The target is a glutamine amidotransferase domain-containing protein from Planococcaceae: MILLIDHYDSFTYNLAQYLEELGEDVLVERYDTLSVARIQEMQPKAIVLSPGPGHPKDYVVTQQIFNTFYKEIPFLGICLGHQLIGLCFGASVVSAPTIVHGKSSMLEHAVTREALGRVMRYHSLAVDASTLPHDLQAVSYAREDGALMEMRHRSLPIVGMQYHPESIGTPDGRQRLSQFLQGVMPSESYL

The starting design is a 63-residue minibinder: QYPDYSDDSPEEKEKRLAKYEFDLQMYRQNLERYRQLGNLKYYRRLLADYKRYLEEYRRYKAQ

The target site includes a helical stretch bearing F11, Y13, N14, A16, Q17, Y18 and E20. Around it lie strand residues such as D6, R30, H101 and Y122, and loop residues such as S10, E166 and I168. All structures and binding effects described here are computed, and none is measured.

Q: What does Y34L do in the binder's first helix, where the tyrosine's contacts are unknown because the starting design cannot be reliably placed?

A: It is predicted to strengthen binding greatly, and this candidate becomes the running best. L34 lightly brushes target Y13, N14 and Q17. A medium-sized nonpolar side chain probably fits against this helix better than a bulky aromatic ring.

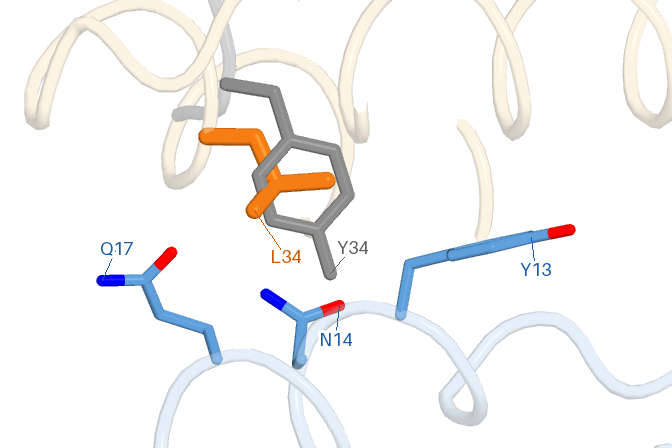
Y34L beside target Y13, N14 and Q17, with the old side chain gray, the new one orange and target residues blue. The close-ups each come from a single predicted structure, whose polar contacts are dashed; the text follows the consensus of the predictions, so the two can differ.

Q: Binder L46, in the second helix, rests against target S10 and Y13. How does L46D fare?

A: The mutation is computed to be highly unfavorable. The binder loses its well-defined placement, plausibly because aspartate removes nonpolar contact with the Y13 ring and brings a charge that is costly to bury.

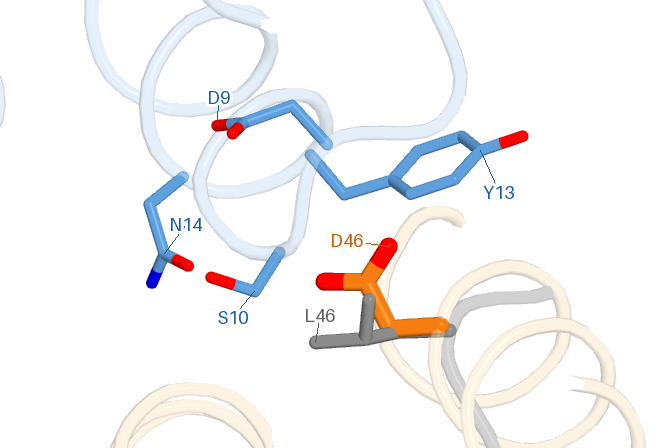
L46D laid onto the earlier design's pose, with target D9, S10, Y13 and N14.

Q: In the binder's first helix, F22 contacts target H101 and Y122, while N30 meets target F11 and N14 and hydrogen-bonds to the S10 backbone. What about F22L/N30L?

A: This candidate is predicted to bind much more weakly, and no reliable arrangement emerges. Leucine cannot replace asparagine's side-chain hydrogen bond, though this pair alone cannot show which mutation is responsible.

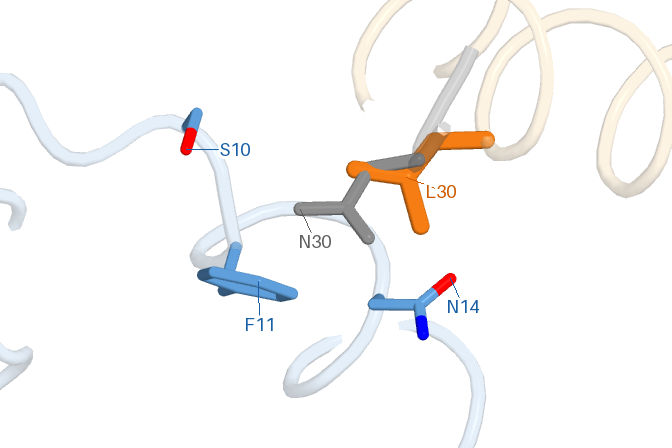
N30L with target S10, F11 and N14.

Q: Binder A18 has no lasting target contact, and L37 lies against target Q17. What follows from A18E/L37A, both in the first helix?

A: The pair is predicted to stabilize the complex and joins Y34L in the running best. E18 makes no lasting contact either, and A37 only grazes Q17. Elsewhere, binder N30 gains a backbone hydrogen bond to target N14, and binder R33 shifts its packing from target Y18 to N14. The helix may settle differently, but neither mutation can be credited alone.

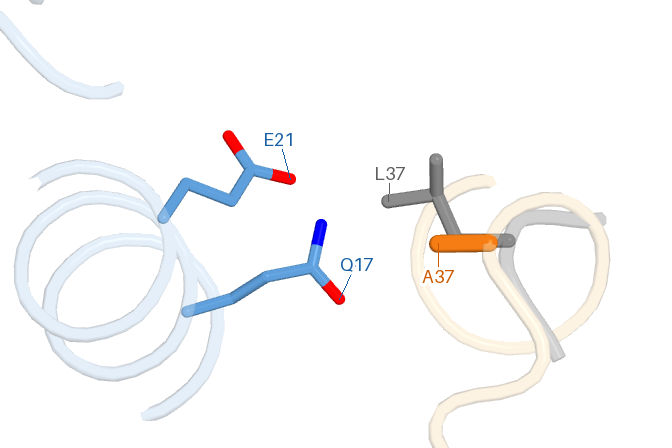
L37A with target Q17 and E21.

Q: Y27 in the binder's first helix touches target S10, and R45 in its second touches target Y13. What is the effect of Y27G/R45K?

A: Predicted binding weakens sharply. K45 keeps the Y13 contact, whereas G27 hardly reaches S10. Glycine may cost both packing and helix stability, although the lysine could also contribute.

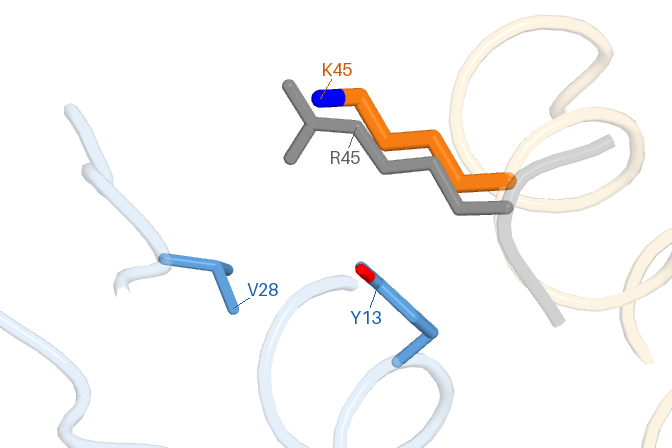
R45K with target Y13 and V28.

Q: Binder L34 now nestles against target Y13 and Q17. What happens with L34S?

A: It is predicted to destabilize the complex severely. Serine retains only a faint contact with Q17, and the backbone hydrogen bond from binder N30 to target N14 disappears. A small polar residue seems unable to fill the space that leucine occupies.

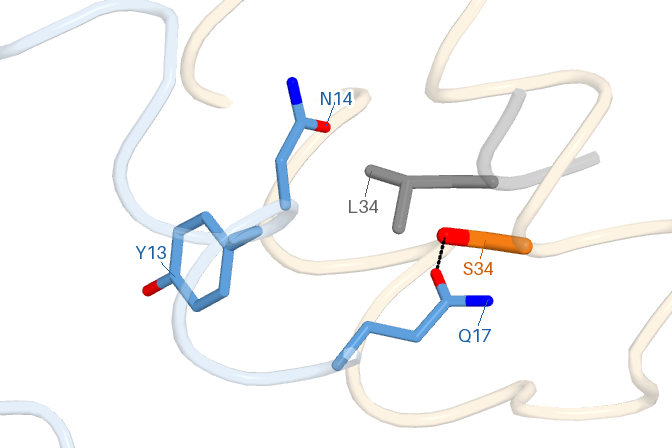
L34S with target Y13, N14 and Q17.

Q: Binder N30 sits against target F11 and N14, with hydrogen bonds to S10 and N14. How does N30Y compare?

A: Much weaker binding is predicted, and the binder's position becomes uncertain. The ring is probably too large for this spot and unable to reproduce asparagine's bond to the S10 backbone.

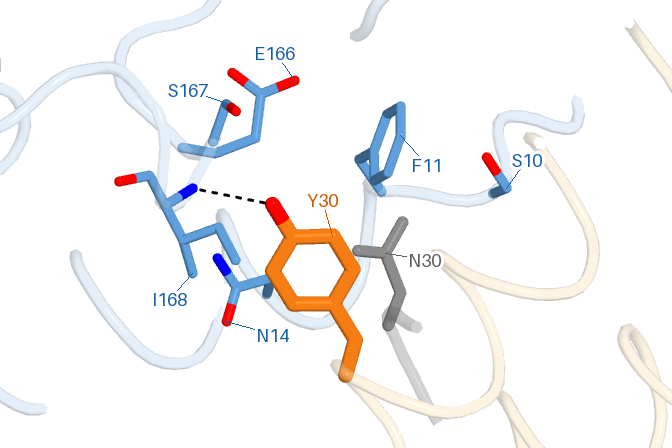
N30Y with target S10, F11, N14, E166, S167 and I168.

Q: Y42, in the binder's second helix, spans target Y13, A16, Q17 and E20 and hydrogen-bonds to E20. Binder L34 shares Y13 and Q17. What does L34G/Y42Q do?

A: The combination is computed to be strongly unfavorable, leaving no dependable model of the complex. Both mutations remove bulk facing the same target helix, which likely undoes the packing there, but their effects cannot be separated.

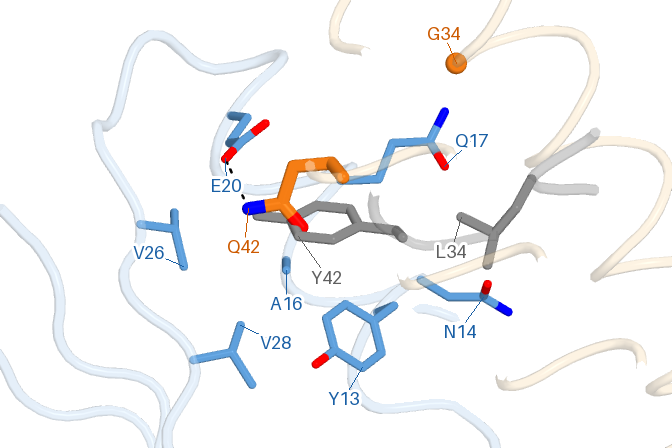
L34G/Y42Q with nearby target residues, including Y13, A16, Q17 and E20.

Q: What about L46I, at the binder leucine that contacts target S10 and Y13?

A: It is predicted to weaken binding greatly, and the binder cannot be placed with confidence. Isoleucine is also nonpolar but branches closer to the backbone. Taken with L46D, this suggests that shape matters here as well as hydrophobicity.

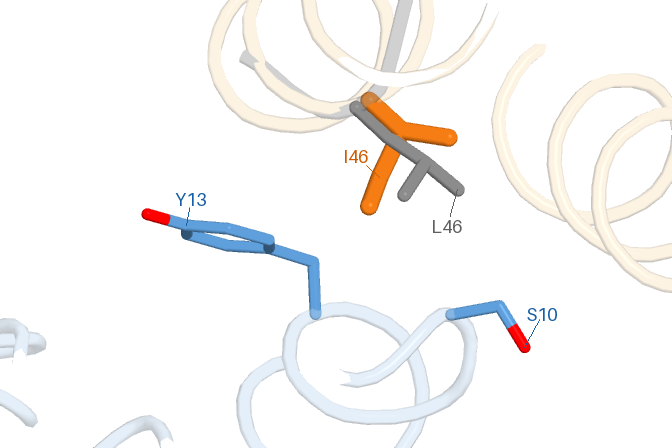
L46I with target S10 and Y13.

Q: D49, in the binder's second helix, forms a salt bridge with target R30 but lies near the like charge of target D6. How does D49Y fare?

A: This candidate is predicted to bind far more weakly. Yet tyrosine hydrogen-bonds to target D6 and R30 and lies against Y8, Y13 and R30. These contacts do not explain the result, though the lost salt bridge may outweigh them.

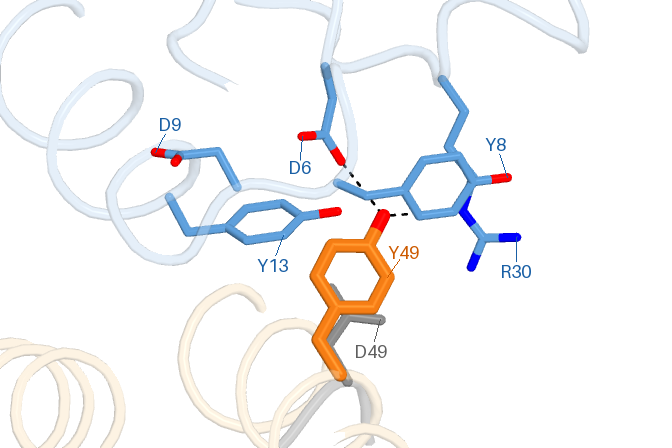
D49Y with target D6, Y8, D9, Y13 and R30.

Q: Q25, in the binder's first helix, has no persistent target contact. What comes of Q25E?

A: Predicted binding is essentially unchanged, and the running best keeps Q25. Glutamate finds no regular partner on the target either, which probably explains why the added charge matters little.

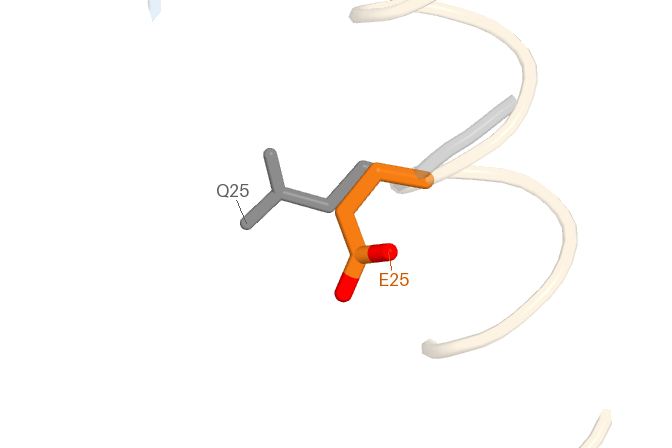
Q25E, with no target residue close enough to draw.

Q: In the first helix, binder R33 touches target N14 and I168 and hydrogen-bonds to Y18 and the E166 backbone, while binder L34 meets target Y13 and Q17. What does R33W/L34V do?

A: A large destabilization is predicted, with no trustworthy binding geometry. Tryptophan is unlikely to reproduce arginine's hydrogen bonds, and valine is shorter than leucine and less suited to helices. Either or both could be responsible.

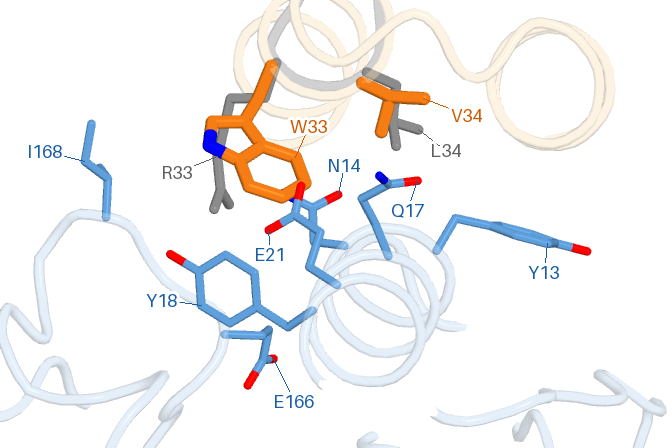
R33W/L34V with nearby target residues, including Y13, N14, Q17, Y18, E166 and I168.

Q: Binder Y2 lies in a loop without sustained target contact. What is the effect of Y2F?

A: The mutation is computed to be about neutral and is not carried forward. F2 likewise does not engage the target, so the hydroxyl appears dispensable.

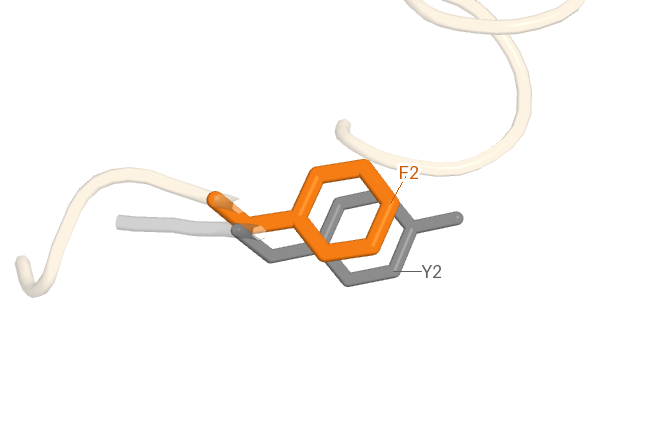
Y2F, with no target residue near enough to show.

Q: What happens with F22L alone, at the binder ring that contacts target H101 and Y122?

A: The candidate is predicted to bind about as tightly as the running best, which retains F22. Leucine keeps the H101 contact and loses Y122, so the ring seems optional. This points to N30L as the likely problem in F22L/N30L, although that candidate lacks A18E/L37A.

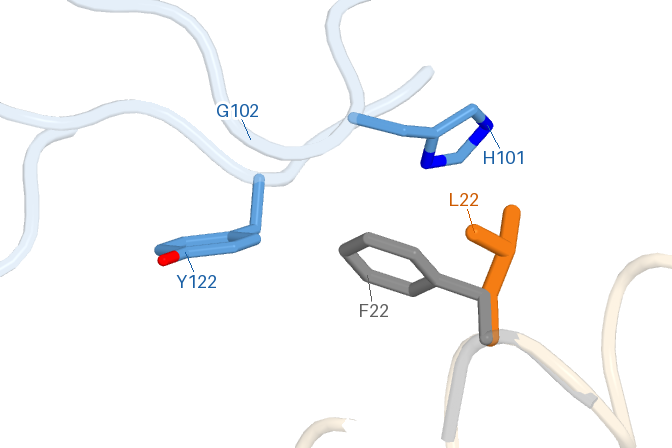
F22L with target H101, G102 and Y122.

Q: Binder Y27 leans on target S10, and binder L34 on target Y13 and Q17. How does Y27K/L34K compare?

A: It is predicted to weaken binding substantially, and the binder has no clear position on the target. Charged lysines are probably poor substitutes at these packing sites, though the effect cannot be assigned to either one.

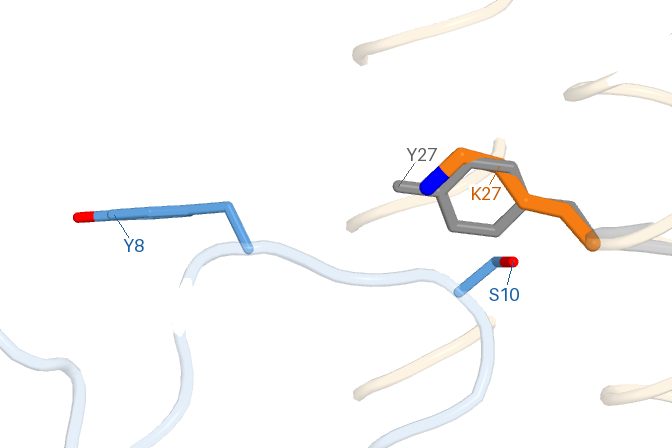
Y27K laid onto the earlier design's pose, with target Y8 and S10.

The best design overall carries A18E/Y34L/L37A and is predicted to bind far more tightly than the start, with a confidently modelled interface: QYPDYSDDSPEEKEKRLEKYEFDLQMYRQNLERLRQAGNLKYYRRLLADYKRYLEEYRRYKAQ

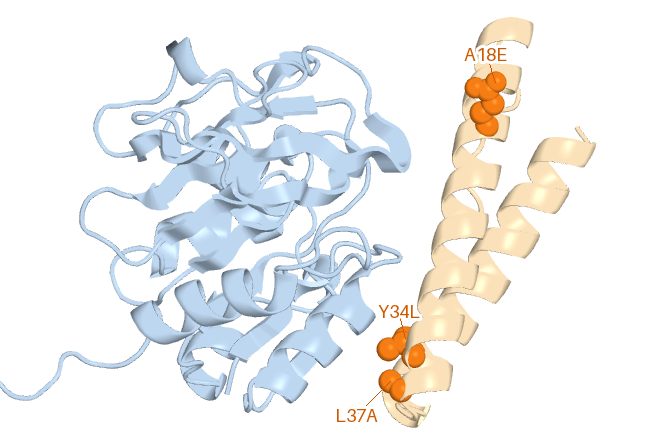
The final complex, with the target pale blue, the binder pale orange and the side chains changed by A18E/Y34L/L37A as orange spheres.

Q: What does this target want from a binder?

A: The predictions favor close packing around target Y13, with leucine at binder positions 34 and 46. They also favor a compact hydrogen-bonding asparagine at 30, facing target S10 and N14, and an acidic residue at 49, opposite target R30. Binder Y27, R33, Y42 and R45 add packing and, for R33 and Y42, hydrogen bonds. They seem worth keeping, as do E18 and A37, although that evidence comes only from paired mutations. Binder position 22 accepts phenylalanine or leucine, and positions 2 and 25 tolerate the conservative changes tried. The predictions disfavor tyrosine or serine at 34, aspartate or isoleucine at 46, tyrosine and probably leucine at 30, and trading the salt bridge at 49 for tyrosine's wider contacts.